Scientist: The surface this antibody Fv covers on TPR repeat-containing protein 04, from Orientia tsutsugamushi, consists of aspartate-rich loops and the helices beside them.

The target sequence is MLTDKYFNKGNSFFKLRKYQEAIKNYDVAIKCNPDSAEAYMNKGASLNELGRQQEAMESCNMAIKYDSDNVCAYQLANELAKKLKKSNLRIIN

The starting Fv is VH: QVQLVQSGAEVKKPGASVKVSCKAFGYTFTKYAIHWVRQAPGQGLEWVGWIIPKFGLTKYAQKFQGRVTMTRDTSISTAYMELSRLRSDDTAVYYCARKVIINRHYLFDVWGQGTMVTVSS VL: DIQMTQSPSSVSASVGDRVTIACRASQDIRNRLNWYQQRPGKAPQLLIYAASSLYSGVPSRFSGSGSGTDFTLTINSLQPEDFATYYCQQYRIAPPTFGGGTKLEIK

This is the structural model for those sequences.
Amino acid sequence: MLTDKYFNKGNSFFKLRKYQEAIKNYDVAIKCNPDSAEAYMNKGASLNELGRQQEAMESCNMAIKYDSDNVCAYQLANELAKKLKKSNLRIIN
Amino acid sequence: QVQLVQSGAEVKKPGASVKVSCKAFGYTFTKYAIHWVRQAPGQGLEWVGWIIPKFGLTKYAQKFQGRVTMTRDTSISTAYMELSRLRSDDTAVYYCARKVIINRHYLFDVWGQGTMVTVSS
Amino acid sequence: DIQMTQSPSSVSASVGDRVTIACRASQDIRNRLNWYQQRPGKAPQLLIYAASSLYSGVPSRFSGSGSGTDFTLTINSLQPEDFATYYCQQYRIAPPTFGGGTKLEIK
């Protein structure tokens, strides 16, 4: 499936620490399957590695929206909240 | 071997509360969400809610909101579900199940053996 | 919430028969559908995930098909241990929801 292809390609770039390229492929995966919590999660992780914390939190919130009990998404969101001074960023359920 | 072991059967009167335990073996308890699902005698499966043990975060089905509380003790790898103001139609087997993700697919791969809760006057 | 409708509610069959169980979602769930088997007095056990993927250790006589809103579980060459109740469950949109079940009984 196209979603799997671009998600896996994004993961390959992520392992190479090519985070901008990873995000590009995760965005294509999301376009093909807009409710892919894992693509949003891995996009959020890539954004965090680039220091784009607010965008990363938005991506985590989308991951939680589509997989409301995703442990990894909450772990990343908690890490990001600490970086953003534990602000009142709402976790969407 | 991955296993979820639940507390024993309970008999309760209407208006009482019950607390069911679910102890995890063979995996890192805080790595996965635990879902609770019940089954009235001769009936189908009904989702009750979930807990994320690492953070203690919970979500409940609207039907149970205000009557159910899910907690955990990470030091003994145990999840709990408490249901209050019991009614006769709460009589059911209560299951805990581990949610896993395989290749972006979500599934309940391990279930506890179930806990029969009987509510009778 | 997404409603999951199973049919038939029960079916009688003999060992060796081919049985087909249907599941319909109230809206598009793509392939985000699981099948569980529940033997009498036991907890549910995962059979199939992603509509058609066999879970580890599940016999090849079980198969799943469908996408979108219409799904089918097929059991080829029914065995005595297959007399159980079968549930579909969607996971595209929270909360997870189950079909009402299909009870497979010995004729």

Numbering runs sequentially along each chain, and I'll mark binder residues VH or VL. How do the partners meet?

Colleague: The VH loops cover the target from Asp67 to Gln75 and reach across to Asp4, Phe7 and Glu38, while VL meets target Asn33 and Asp35. All the structures are predictions, and effects on binding come from scoring their interfaces, so nothing is measured.

Scientist: The first trial is VH p.Lys59Leu, in CDR-H2. That lysine has no consistent contact with the target. What happens?

Colleague: The variant ranks worse, and its complex cannot be modelled with confidence. The contacts don't explain why. The parent sequence, meaning the best design so far, stays as it is.

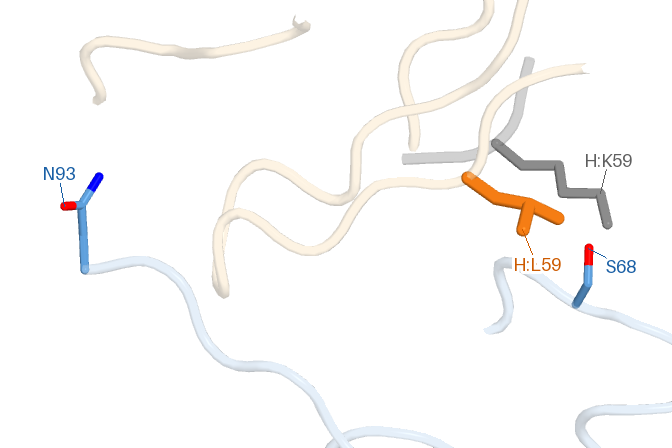
VH p.Lys59Leu near target Ser68 and Asn93, with the old side chain gray, the new one orange and target residues blue. Throughout, dashed lines are the polar contacts of just the one model drawn; a bond that most other predictions lack is treated as absent in the text.

Scientist: What about VH p.Ile101Leu in CDR-H3, where isoleucine grazes target Glu38, Asp67 and Asn70?

Colleague: Predicted affinity is essentially unchanged. Leucine rests against target Glu38, and hydrogen bonds appear from VH Arg104 to target Asn8 and from VH Tyr106 to target Asp67. These extra contacts bring no clear advantage, and a mutation that only ties is not kept.

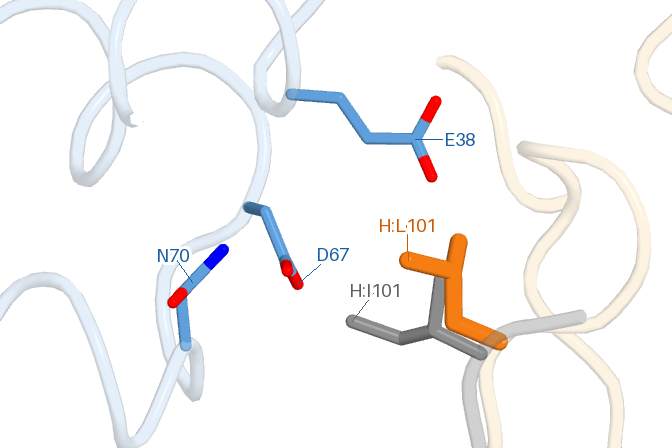
VH p.Ile101Leu with target Glu38, Asp67 and Asn70.

Scientist: In CDR-L1, VL Arg30 lies against target Asn33, hydrogen-bonds to it and forms a salt bridge with Asp35. How does VL p.Arg30Gly fare?

Colleague: It ranks about the same, although glycine makes no lasting contact. Perhaps those polar interactions gain little over the ones each partner can make with water.

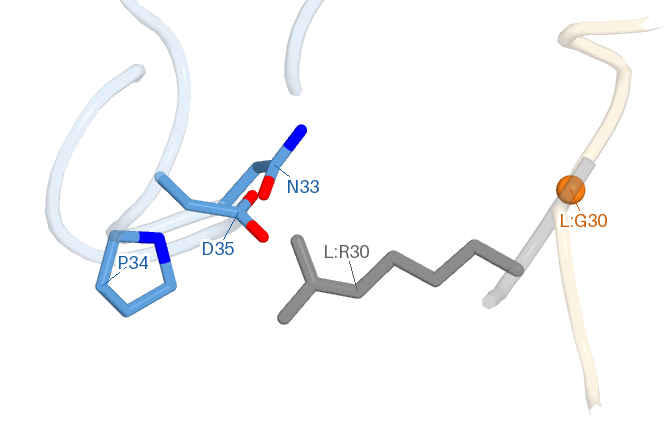
VL p.Arg30Gly beside target Asn33, Pro34 and Asp35.

Scientist: And VH p.His35Trp? This CDR-H1 histidine hydrogen-bonds to target Asp69.

Colleague: That one is inferior by the score. No reliable binding arrangement emerges, so I can only infer that the larger indole fits poorly where histidine reaches the carboxylate.

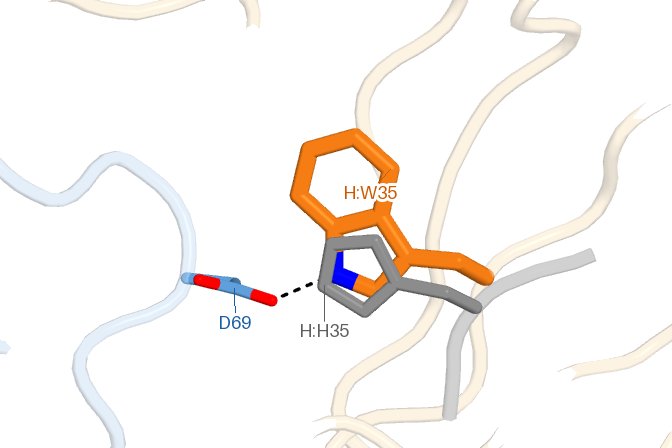
VH p.His35Trp next to target Asp69.

Scientist: VH p.Trp50Pro replaces a CDR-H2 tryptophan that sits against target Ser68 and Asp69 and hydrogen-bonds to the serine. What follows?

Colleague: The ranking hardly moves. Proline keeps only the contact with target Asp69. VH Phe55 shifts from target Tyr74 to Val71, VH Lys59 meets Tyr74, and VL Ile93 meets target Lys65, while VH Arg104 loses its packing against target Phe7 and Glu38. The gains may offset the losses.

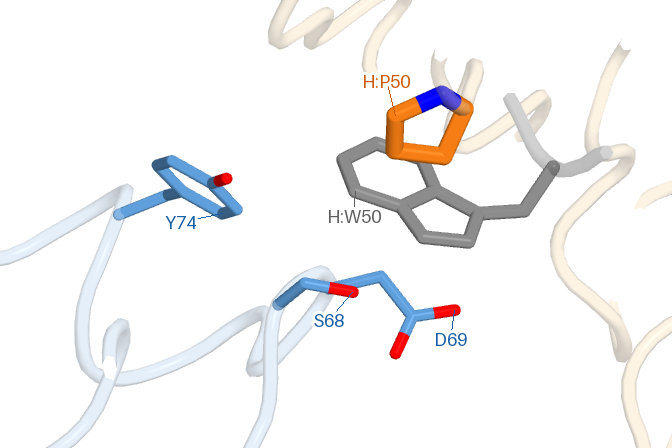
VH p.Trp50Pro with target Ser68, Asp69 and Tyr74.

Scientist: In CDR-L3, VL Arg92 leans on target Asp35 and forms a salt bridge with it. What does VL p.Arg92Phe do?

Colleague: It comes out level with the parent sequence. Phenylalanine only brushes target Asp35, and VL Arg30 loses its packing against target Asn33. However, VL Arg32 now forms a salt bridge with Asp35, which probably compensates.

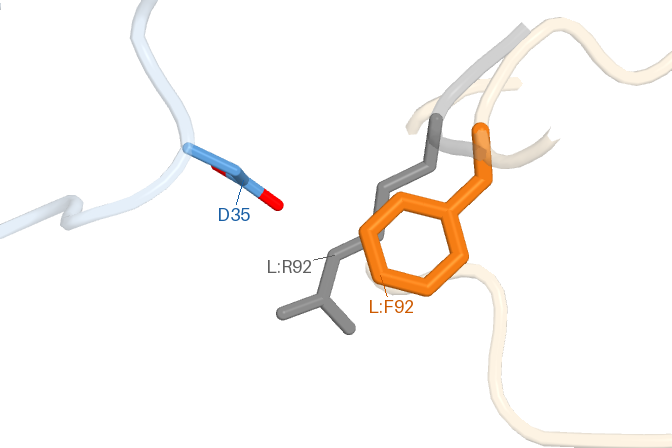
VL p.Arg92Phe beside target Asp35.

Scientist: And VL p.Arg92Leu, with an aliphatic side chain replacing that same salt-bridging arginine?

Colleague: Again, predicted affinity holds steady. Leucine sits against target Asp35, VL Arg30 loses the same packing, and VL Arg32 supplies the salt bridge. A neighbouring arginine seems able to cover for the missing charge.

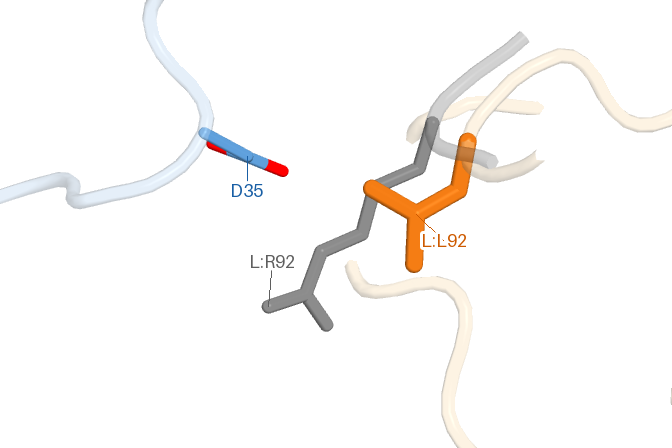
VL p.Arg92Leu beside target Asp35.

Scientist: VH Ile52, in CDR-H2, nestles against target Asp69, Val71 and Tyr74. How does VH p.Ile52His compare?

Colleague: It is about equal by the score. Of those partners, histidine retains only Val71. VH Phe55 trades target Tyr74 for Val71, and salt bridges form from VH Arg104 to target Glu38 and from VL Arg32 to target Asp35. The interface apparently adjusts around the ring.

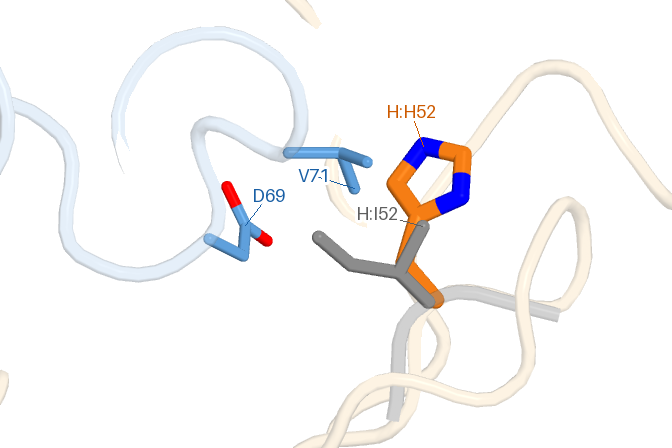
VH p.Ile52His with target Asp69 and Val71, the old binder laid onto the new pose.

Scientist: What about VH p.Tyr106Arg in CDR-H3, where tyrosine rests on target Asp67?

Colleague: Predicted affinity increases, and this becomes the parent sequence. Arginine keeps the packing against target Asp67 and adds a salt bridge to it. The likely benefit is a long side chain that preserves the contact while bringing positive charge to an acidic patch.

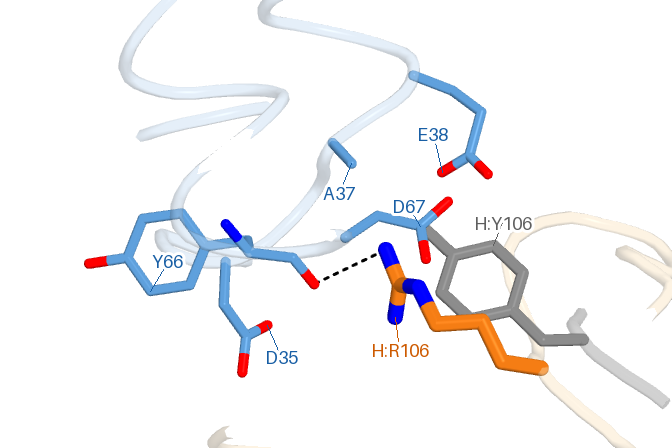
VH p.Tyr106Arg among target Asp35, Ala37, Glu38, Tyr66 and Asp67.

Scientist: VH p.Ala33Ser changes a CDR-H1 alanine in contact with target Asp69. How does it rank?

Colleague: It ranks better and is carried forward. Serine still touches target Asp69 and now hydrogen-bonds to it, while VH Ile101 settles against target Glu38. The hydroxyl probably gives the carboxylate another partner with very little added bulk.

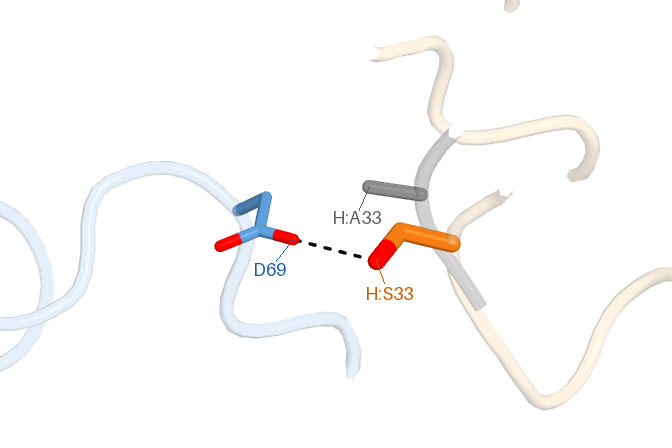
VH p.Ala33Ser next to target Asp69.

Scientist: In CDR-L1, VL Arg32 only skims target Asn33 and Asp35 in the parent sequence. What comes of VL p.Arg32Tyr?

Colleague: The variant is superior by the score, so tyrosine stays. It hydrogen-bonds to target Asn33. A fairly rigid ring presenting a polar group may serve better here than a flexible, loosely engaged arginine.

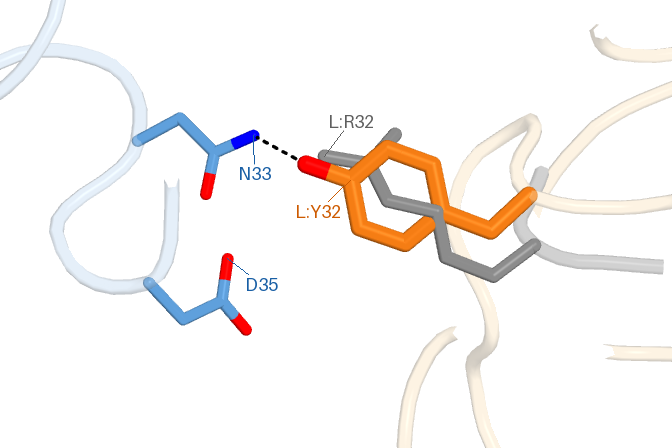
VL p.Arg32Tyr with target Asn33 and Asp35.

Scientist: VH Arg104, in CDR-H3, now lies against target Thr3, Phe7 and Glu38 and forms a salt bridge with Asp4. What happens with VH p.Arg104Gly?

Colleague: Predicted affinity increases, and the mutation joins the parent sequence. Glycine makes only glancing contact with target Phe7 and Glu38, but VH His105 and VL Asn31 both gain hydrogen bonds to target Asp4. VH Arg106 loses its salt bridge to target Asp67. My inference is that less bulk, or a more flexible backbone, lets the neighbours reach Asp4, outweighing the losses.

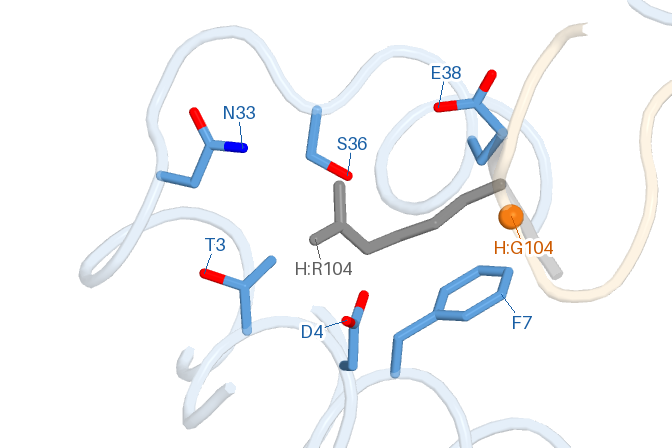
VH p.Arg104Gly among target Thr3, Asp4, Phe7, Asn33, Ser36 and Glu38.

Scientist: Next door, VH Asn103 just grazes target Phe7. What does VH p.Asn103Arg change?

Colleague: Very little in the ranking. Arginine only brushes target Phe7 and Asn8 and forms no salt bridge. Extra positive charge seems of little use without an acidic partner.

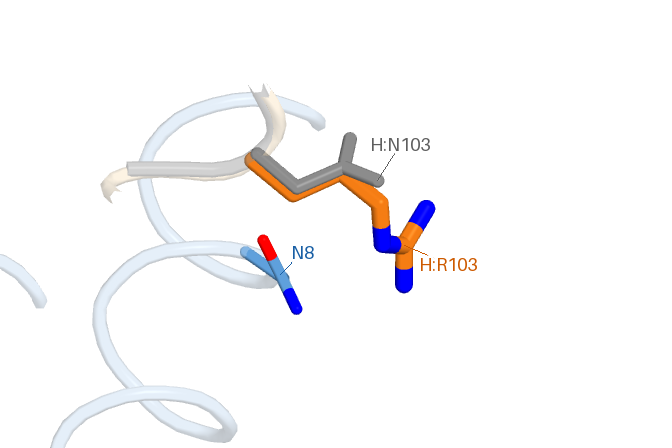
VH p.Asn103Arg near target Asn8.

Scientist: How about VH p.Ile52Val, shortening the isoleucine that meets target Asp69, Val71 and Tyr74?

Colleague: It roughly ties with the parent sequence. Valine holds on to target Asp69 and Val71 but loses Tyr74, suggesting that this position need not reach the tyrosine.

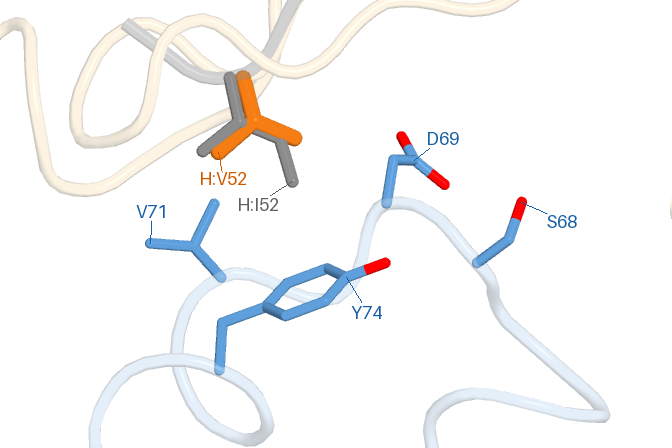
VH p.Ile52Val with target Ser68, Asp69, Val71 and Tyr74.

Scientist: VL Arg92 still has its salt bridge to target Asp35. Where does VL p.Arg92Tyr land?

Colleague: Predicted affinity stays about the same. Tyrosine lies against target Asp35 and hydrogen-bonds to it. VL Arg32 is no longer there to step in, so a neutral donor appears to be an adequate substitute for the charge.

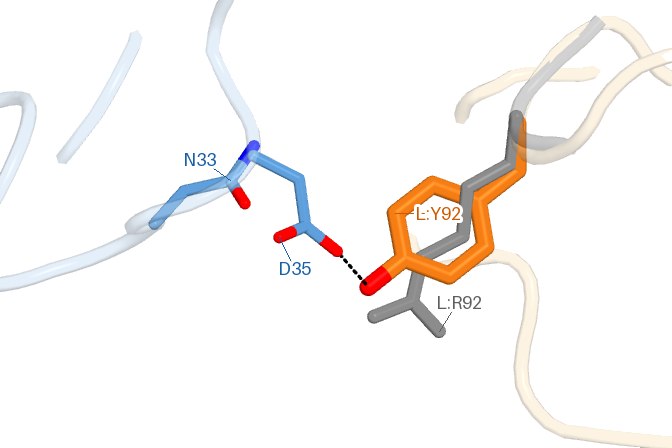
VL p.Arg92Tyr beside target Asn33 and Asp35.

Scientist: And VH p.Lys31Met in CDR-H1, where lysine has only a faint contact with target Val71?

Colleague: The score doesn't separate it from the parent sequence. Methionine skims target Val71 and Gln75, probably too lightly for its hydrophobic side chain to contribute much.

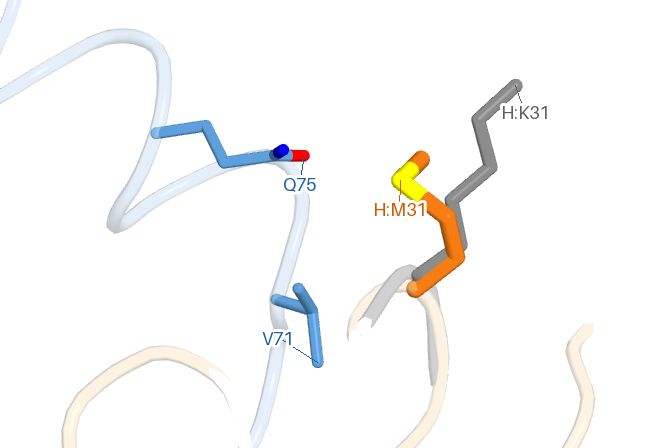
VH p.Lys31Met near target Val71 and Gln75.

Scientist: VH p.Ile52Arg puts a positive charge where isoleucine contacts target Asp69, Val71 and Tyr74. What is the result?

Colleague: It ranks far worse, and the prediction gives no trustworthy placement. Since valine and histidine are tolerated, arginine is probably too long, or its charge too costly to bury in this partly nonpolar spot, even with an aspartate nearby.

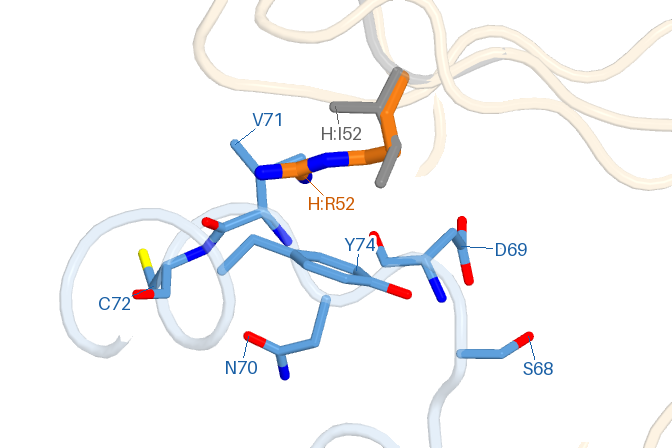
VH p.Ile52Arg laid onto the earlier design's pose, with target Ser68, Asp69, Asn70, Val71, Cys72 and Tyr74.

Scientist: In CDR-H3, VH Lys99 forms salt bridges with target Asp67 and Asp69 and rests against the latter. What about VH p.Lys99Asp?

Colleague: Predicted affinity decreases sharply. The modelled complex is too uncertain to assign contacts, but reversing the charge would remove both salt bridges and likely repel the two aspartates.

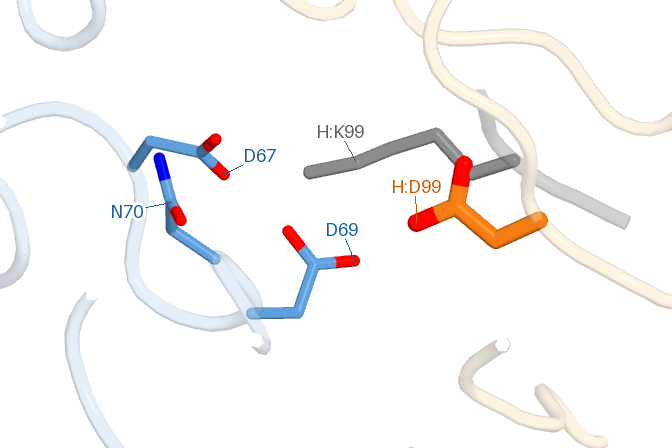
VH p.Lys99Asp with target Asp67, Asp69 and Asn70.

Scientist: Which design is best overall?

Colleague: The one carrying VH p.Ala33Ser + p.Arg104Gly + p.Tyr106Arg and VL p.Arg32Tyr. It ranks far better than the start, and its interface is predicted with confidence.

Its sequence is VH: QVQLVQSGAEVKKPGASVKVSCKAFGYTFTKYSIHWVRQAPGQGLEWVGWIIPKFGLTKYAQKFQGRVTMTRDTSISTAYMELSRLRSDDTAVYYCARKVIINGHRLFDVWGQGTMVTVSS VL: DIQMTQSPSSVSASVGDRVTIACRASQDIRNYLNWYQQRPGKAPQLLIYAASSLYSGVPSRFSGSGSGTDFTLTINSLQPEDFATYYCQQYRIAPPTFGGGTKLEIK

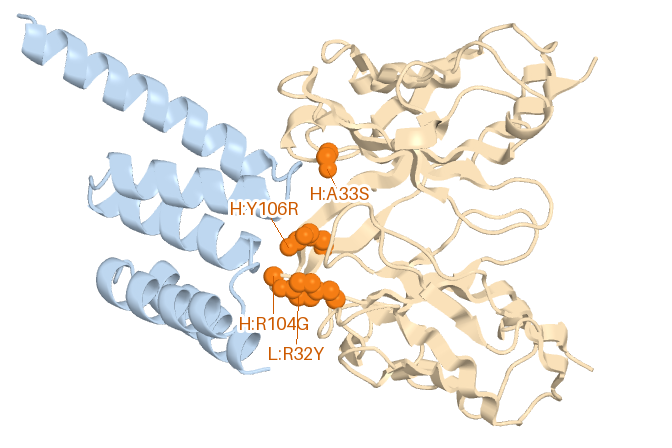
The whole final complex, with the target pale blue, the binder pale orange and side chains that differ from the start as orange spheres.

Scientist: So what does this target want from a binder?

Colleague: The predictions favor well-placed positive charges and compact hydrogen-bond donors around its acidic residues. VH Lys99 pairs with target Asp67 and Asp69, while VH Ser33 and VH His35 hydrogen-bond to Asp69. In the final model, VH Arg106 lies against target Asp67, forms a salt bridge with Glu38 and hydrogen-bonds to the Tyr66 backbone.

They also favor tyrosine at VL 32 for target Asn33, and glycine at VH 104, with VH His105 and VL Asn31 engaging target Asp4. A moderately sized side chain suits VH 52 beside target Val71, while VH Phe55 and VH Leu57 cover target Tyr74. VL 30, VL 92 and VH 50 tolerate the replacements tried, so a visible contact is not always a necessary one.

The changes to avoid, by these predictions, are above all a negative charge at VH 99 and arginine at VH 52, followed by a bulky ring at VH 35 and, for unclear reasons, leucine at VH 59.